# Tuning a minibinder against peptide deformylase

The target was bacterial peptide deformylase, the enzyme that removes the formyl group from newly made proteins.

Target sequence: MALLPILAAPHPVLKKKAREVRDDEFGPDLAKHFEDMAETMYAAPGVGLAAPQVNDPRQILVADPGFEGEDGDDNKGDQLVYMANPVIVSRSKETITWSEACLSVPDYSQDIRRAREIVVRFQDAEGTVFENTYTDFPAVVIQHEMDHLKGITLLERSSRFKRNRYMQRQKKKEMNAAKGKPRRR

Starting binder sequence: SRREVLRKVRREIEELEREYGVDIRLLRFRRYGDYYVALLHVRDPDGRQMFLFLTYDEDDNEFRLYLFAAI

Predicted structure:
């Protein structure tokens, strides 16, 4: 089980559309990759992770939005899901807005409007098709990860001004790191 | 143990609620490697909502708070 390097903006892979997982790609190797992605998500830590974020061009994601338990519940639950080739087949007209953050856009958050309820058709690691309904936070997380499969990050959903300011800050940080040691105290 | 750590995490959450004047709900609590990670849903007095990670290293008895939970 391996931790995968996570790509950060402005890496160009994050803006590419992911390709479908082919029929011959389902099986044990895909199952292991899902497990590696989940462990990478947990170690970061994160709530979701899409394959483009780990330099995999395929339409796959993992998510674990969790659930509320009662006080004293030792089994505060995982709701880990693996999805290949996910498609939203239904969206509620009602929306919900959350302040979202992303492992690939460090030190950044953006208020994003999402459908409050979605019905998603997807495949597991063996290619078996499922159709599930997600609401509220789980729906937000899955829509966030599905954006990555379309080459969309939080920056693409931000105003041009806010995005440009963020990109300038990150460019400055890269230049400072490349210079190395300080000249004067 | 997990149960003992969960009690410490809940106490820390209560302290954070008091210190910052926010409401906090624990959504996910998981051991990872050498430490524990708690996913927190936070609502401030203005009604703003955010998700944070609170980590606990049992060996050092140290909490760390991540300001943004990446989704």
């Amino acid at each position: 089980m391996a931790l995968l390097p996570i790509l950060a903006a402005p890496h160009p892979v994050l803006k590419k559309k992911a390709r479908e997982v082919r029929d011959d790609e389902f099986g044990p190797d895909l199952a292991k990759h899902f497990e590696d992605m989940a462990e990478t998500m947990y170690a970061a830590p994160g709530v979701g992770l899409a394959a483009p974020q780990v330099n995999d061009p395929r339409q796959i994601l993992v998510a674990d939005p969790g659930f509320e338990g009662e006080d004293g519940d030792d089994n505060k639950g995982d709701q880990l899901v693996y999805m290949a080739n996910p498609v939203i087949v239904s969206r509620s007209k009602e929306t919900i807005t959350w302040s979202e953050a992303c492992l690939s856009v460090p030190d950044y958050s953006q208020d994003i409007r999402r459908a409050r309820e979605i019905v998603v058709r997807f495949q597991d690691a063996e290619g078996t098709v499922f159709e599930n309904t997600y609401t509220d936070f789980p729906a937000v997380v899955i829509q966030h990860e599905m954006d990555h499969l379309k080459g969309i990050t939080l920056l693409e959903r931000s105003s041009r001004f806010k995005r440009n300011r963020y990109m300038q800050r990150q460019k400055k940080k890269e230049m400072n790191a490349a210079k190395g040691k300080p000249r004067r105290r | 143990s997990r149960r003992e750590v969960l009690r410490k995490v809940r106490r820390e959450i209560e302290e954070l609620e008091r210190e910052y004047g926010v409401d906090i709900r624990l959504l996910r609590f998981r051991r990872y490697g050498d430490y524990y990670v708690a996913l927190l849903h936070v609502r401030d007095p203005d009604g703003r909502q955010m998700f944070l990670f609170l980590t606990y290293d049992e060996d050092d008895n140290e909490f760390r708070l991540y300001l943004f939970a990446a989704i």

The site combined a largely hydrophobic cleft, lined by target V47, L103, F137 and H144, with aromatic Y42 and W98 and an acidic loop running from D64. The 71-residue binder laid its strands across this surface and put its C-terminal tail into the cleft.

All structures and binding outcomes here were predicted by computer, not measured. Each trial changed binder residues in the template, meaning the best design up to that point.

## Trial 1: R25K

R25, on the binder's first strand, formed a salt bridge with target E68. The calculation favored lysine, and the change was kept. K25 still rested against E68 but lacked the salt bridge, so the contacts did not explain the gain.

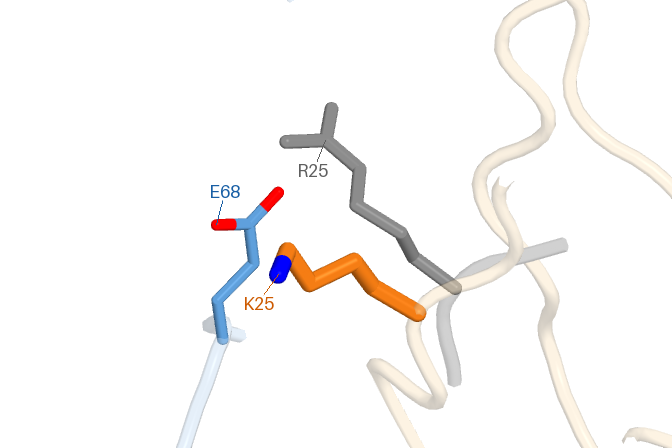
R25K beside target E68, with the old side chain gray, the new one orange and target residues blue. Here and below, any dashes link polar atoms that lie close in one sampled model; some don't hold up in repeat predictions, and the text doesn't count them.

## Trial 2: L6F, R10K and L26Q

L6 and R10, on the binder's helix, grazed the target's acidic loop, while L26 on the first strand brushed target F67. The combination was disfavored. It could not be placed reliably on the target, leaving the responsible change unknown.

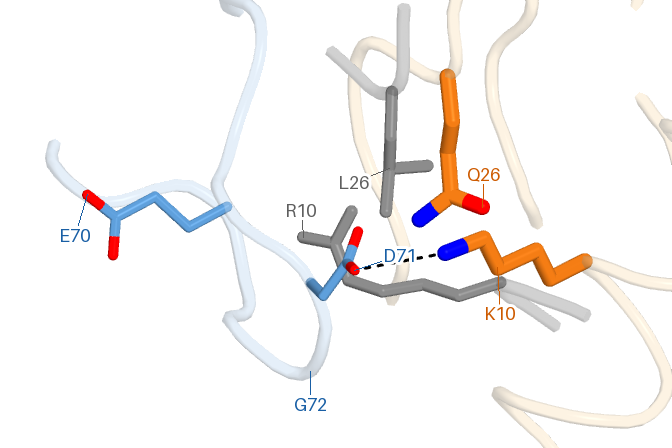
L26Q and R10K with target E70, D71 and G72.

## Trial 3: F29H, R30H and A69F

On the first strand, R30 leaned on target Y42 and F29 skimmed target D74. In the tail, A69 lightly met target A101. This set was strongly disfavored, and its position was uncertain. Phenylalanine may have crowded the tail, though either histidine could also have been at fault.

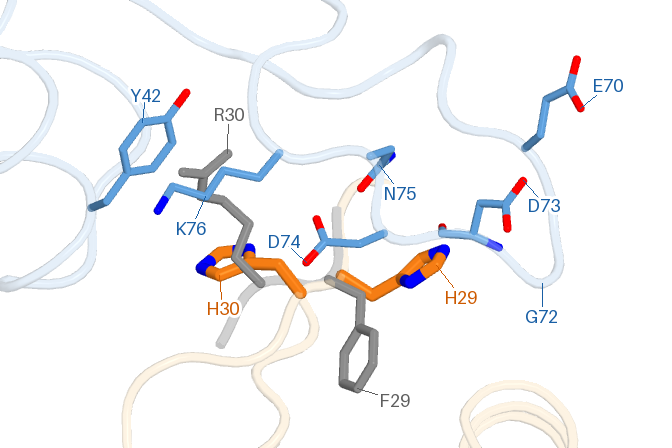
F29H and R30H near target Y42, D74 and K76.

## Trial 4: L26F, F53M and A70L

L26 had only a glancing contact with target F67, but F53 on the third strand covered target P45, G46 and V47. A70 made a backbone hydrogen bond to target V47 and lay against C102 and L103. The calculation strongly disfavored the trio and gave no dependable binding mode. Losing the flat ring or overfilling position 70 were plausible causes.

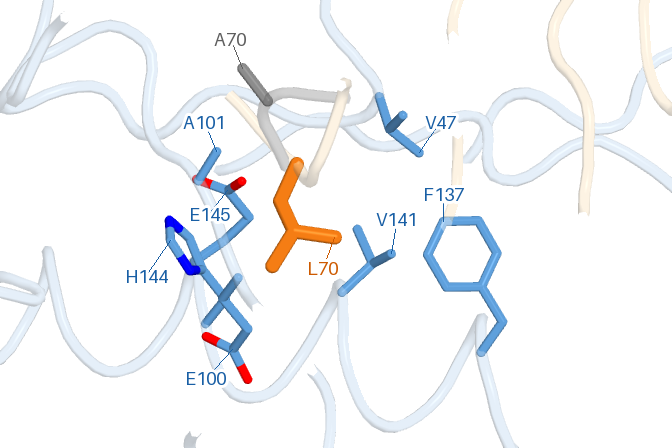
A70L, overlaid on the template's pose, near target V47, A101 and H144.

## Trial 5: Q49L

Q49, on the third strand, lay against target W98. Leucine was disfavored. It kept that contact, and binder L27 gained one with target F67, so the contacts offered no clear reason for the loss.

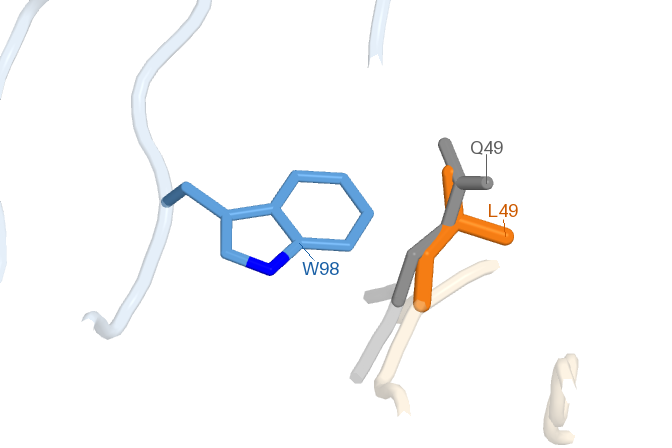
Q49L beside target W98.

## Trial 6: F53N, F68L and I71L

F53 covered target P45 through V47, and F68 touched target S109. The terminal I71 sat among target V47, E100, F137, V141 and H144, with a backbone hydrogen bond to A101. These changes were strongly disfavored, and no convincing complex emerged. Small, polar asparagine may have been a poor replacement for the ring at 53, but it was not tested alone.

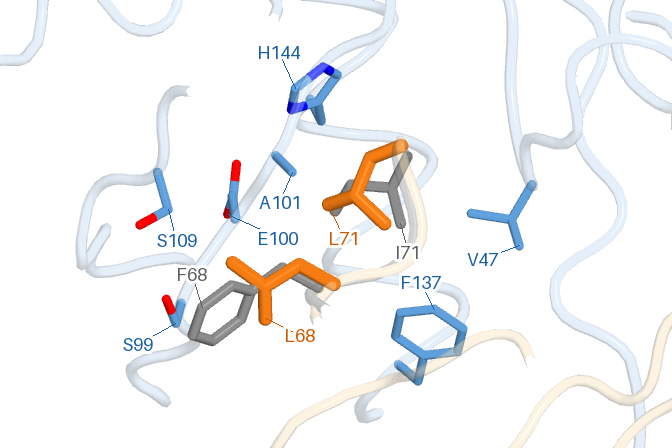
I71L and F68L with target V47, S109, F137 and H144.

## Trial 7: R30W

R30 rested on target Y42. The calculation disfavored tryptophan, which met target K76 instead. Binder R28 gained a salt bridge to target D64, but K25 and L27 lost target E68, and L27 lost its backbone hydrogen bond to target F67. The bulky ring may have shifted the strand against the acidic loop.

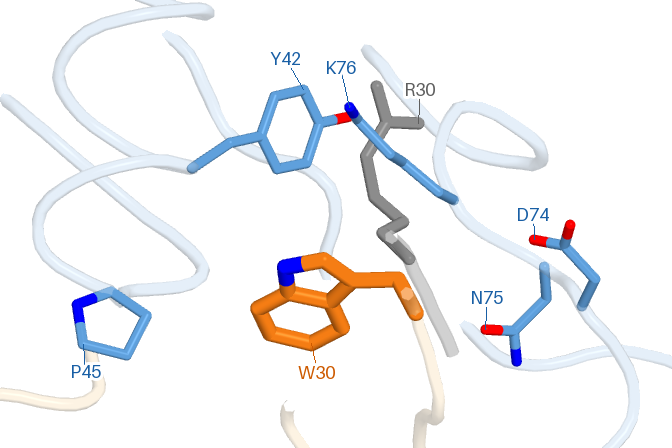
R30W near target Y42, P45 and K76.

## Trial 8: R28L

R28, on the first strand, touched target Y42 and hydrogen-bonded to the backbone of target G46 and D64. Leucine was disfavored, and the binder's placement became uncertain. A leucine side chain cannot donate hydrogen bonds, so the change probably removed an anchor.

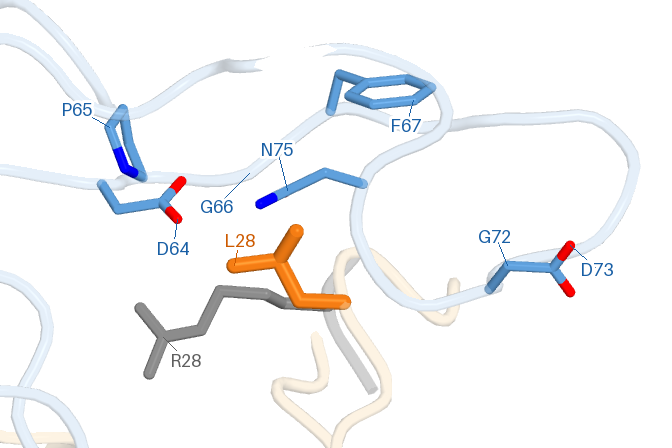
R28L, overlaid on the template's pose, near target D64, P65 and G66.

## Trial 9: F68N, A70P and I71L

In the tail, F68 touched target S109, A70 lay against target C102 and L103, and I71 occupied the cleft. The calculation strongly favored this combination, and all three changes entered the template.

N68 made only faint contacts. P70 kept alanine's contacts, including the backbone hydrogen bond to target V47. L71 lost target V141 but added a backbone hydrogen bond to target G48 alongside the one to A101. Proline may have stiffened the tail while leucine seated its end better. No change could be credited alone, and I71L had also appeared in the disfavored trial 6.

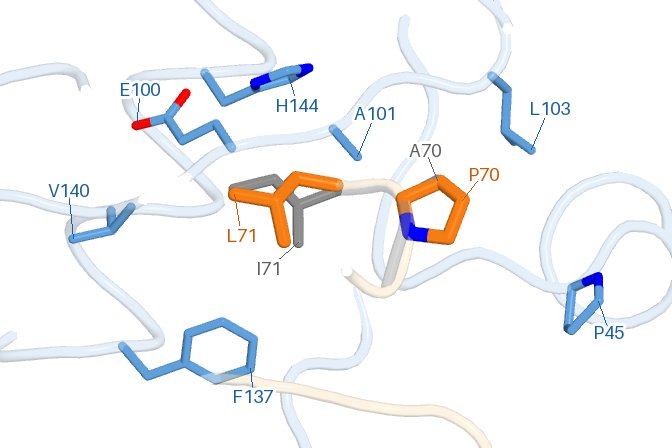
I71L and A70P with target A101, L103, F137 and H144.

## Trial 10: Y32V

Y32, on the first strand, touched target A43. Valine was favored and carried forward. V32 reached both Y42 and A43 of the target, suggesting that a compact side chain, well suited to strands, fitted this helix surface more closely.

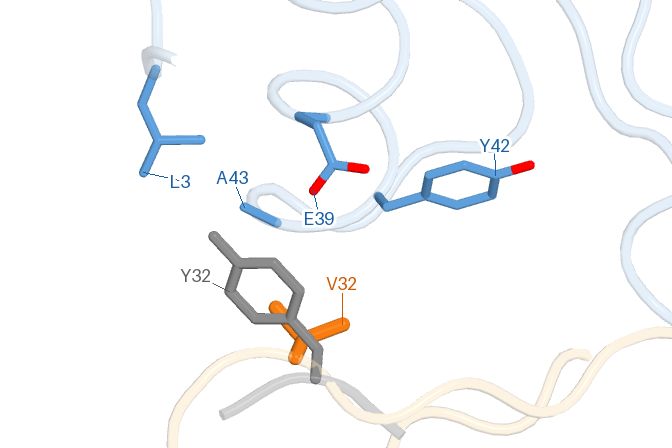
Y32V near target E39, Y42 and A43.

## Trial 11: R30Y

In this template, R30 formed a salt bridge with target E39 and leaned on Y42. Tyrosine was disfavored. It touched target Y42 and K76 and hydrogen-bonded to the Y42 backbone, but gave up the salt bridge. As with tryptophan, binder K25 and L27 lost target E68, and L27 lost its backbone bond to target F67. Both rings may have pulled the strand out of position.

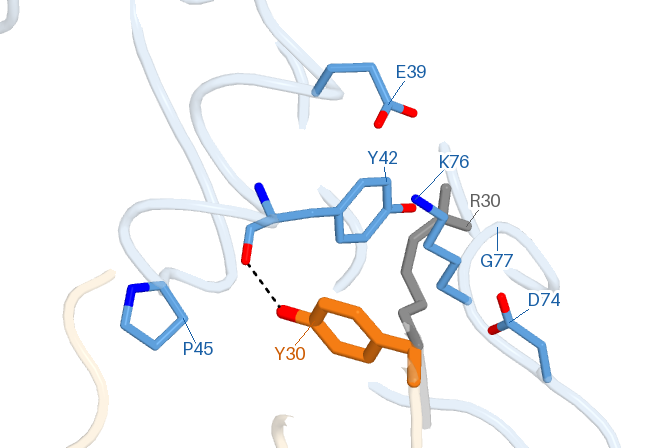
R30Y with target E39, Y42 and K76.

## Trial 12: L6M, L39N and L71K

L6 had no lasting target contact. L39, on the second strand, touched target V47, and L71 filled the cleft. The calculation strongly disfavored these changes and could not settle on a binding mode. Putting polar and charged groups against hydrophobic surfaces was a likely cost, though the changes were not separated.

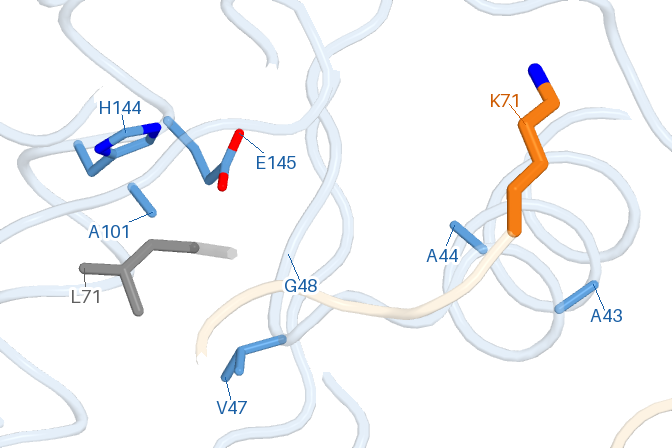
L71K, overlaid on the template's pose, near target V47, H144 and E145.

## Trial 13: L6M, R28M and L71F

L6 lacked a regular target partner, R28 hydrogen-bonded to the backbone of target G46 and D64, and L71 sat between target V47 and F137. This variant was strongly disfavored.

M6 touched target D74. M28 kept target Y42 but lost arginine's hydrogen bonds. F71 retained the backbone bonds and reached target V140 and V141 while losing V47. The missing arginine fitted the result of trial 8, although the larger terminal ring may also have contributed.

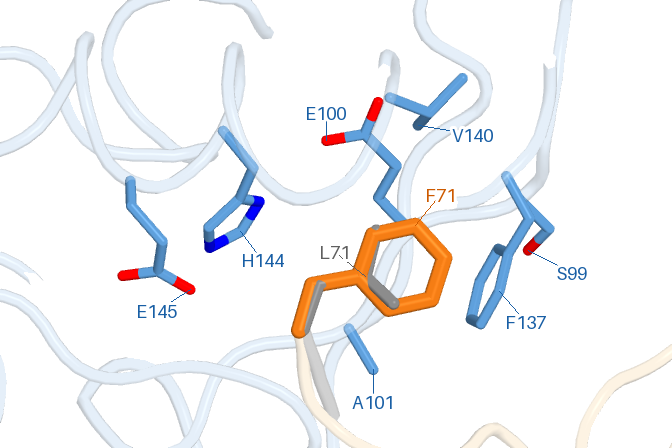
L71F among target F137, V140 and H144.

## Trial 14: R10D

R10, on the helix, touched target D71. The calculation was essentially indifferent to aspartate, and the template kept arginine. D10 only grazed target G72, while binder R2 gained a salt bridge to target D74. Either position 10 mattered little or the new pairing compensated.

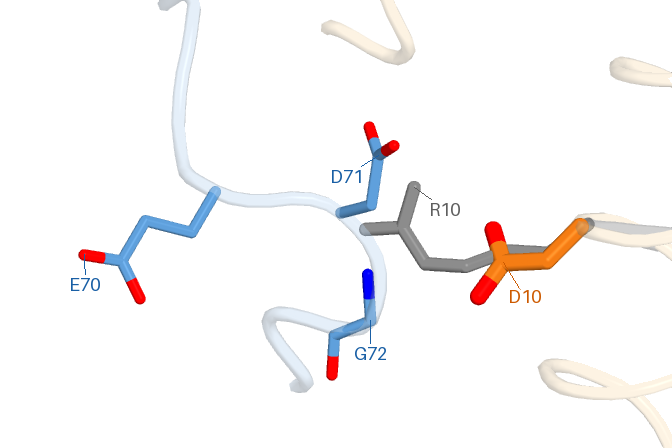
R10D near target E70, D71 and G72.

## Trial 15: F53W

F53 lay across target P45, G46 and V47. Tryptophan was strongly disfavored. It touched the same residues, and binder R2 gained a salt bridge to target D74, so the contacts did not account for the drop. The larger ring may have fitted poorly against this loop.

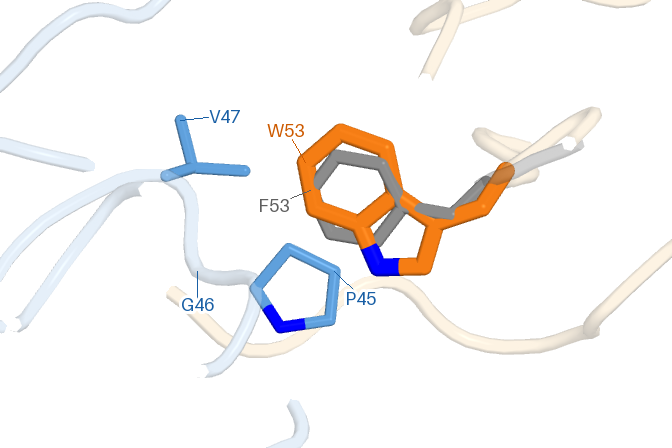
F53W over target P45, G46 and V47.

## The best design

The best design came from trial 10 and carried R25K, Y32V, F68N, A70P and I71L. The calculation strongly favored it over the start and modelled its interface with confidence.

Final binder sequence: SRREVLRKVRREIEELEREYGVDIKLLRFRRVGDYYVALLHVRDPDGRQMFLFLTYDEDDNEFRLYLNAPL

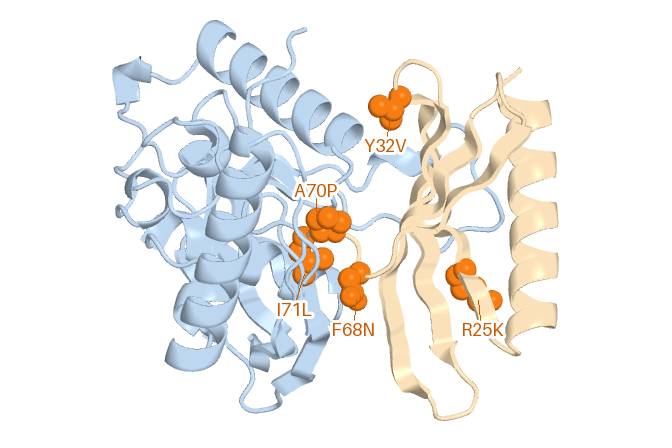
The final complex, with the target pale blue, the binder pale orange and side chains that differ from the start as orange spheres.

## What this target wants

The predictions favor a tail that hydrogen-bonds through its backbone to target V47, G48 and A101, with compact hydrophobic side chains in the cleft. Binder N68, P70 and L71 were favored as a set. Variants with lysine or phenylalanine at 71 fared much worse, though both carried other changes.

On the binder's first strand, the predictions favor arginine at 28 for hydrogen bonds to the target backbone, arginine at 30 near target E39 and Y42, lysine at 25 and a small hydrophobic valine at 32. Binder L27's backbone bond to target F67 appears worth preserving. On the neighboring strands, binder F53 and L39 cover the target's hydrophobic loop around V47, while F51 and Q49 meet target W98.

The predictions argue against large aromatics at binder position 30, leucine at 28 or 49, and tryptophan at 53. Position 10 on the helix appears more forgiving, having tolerated a charge reversal.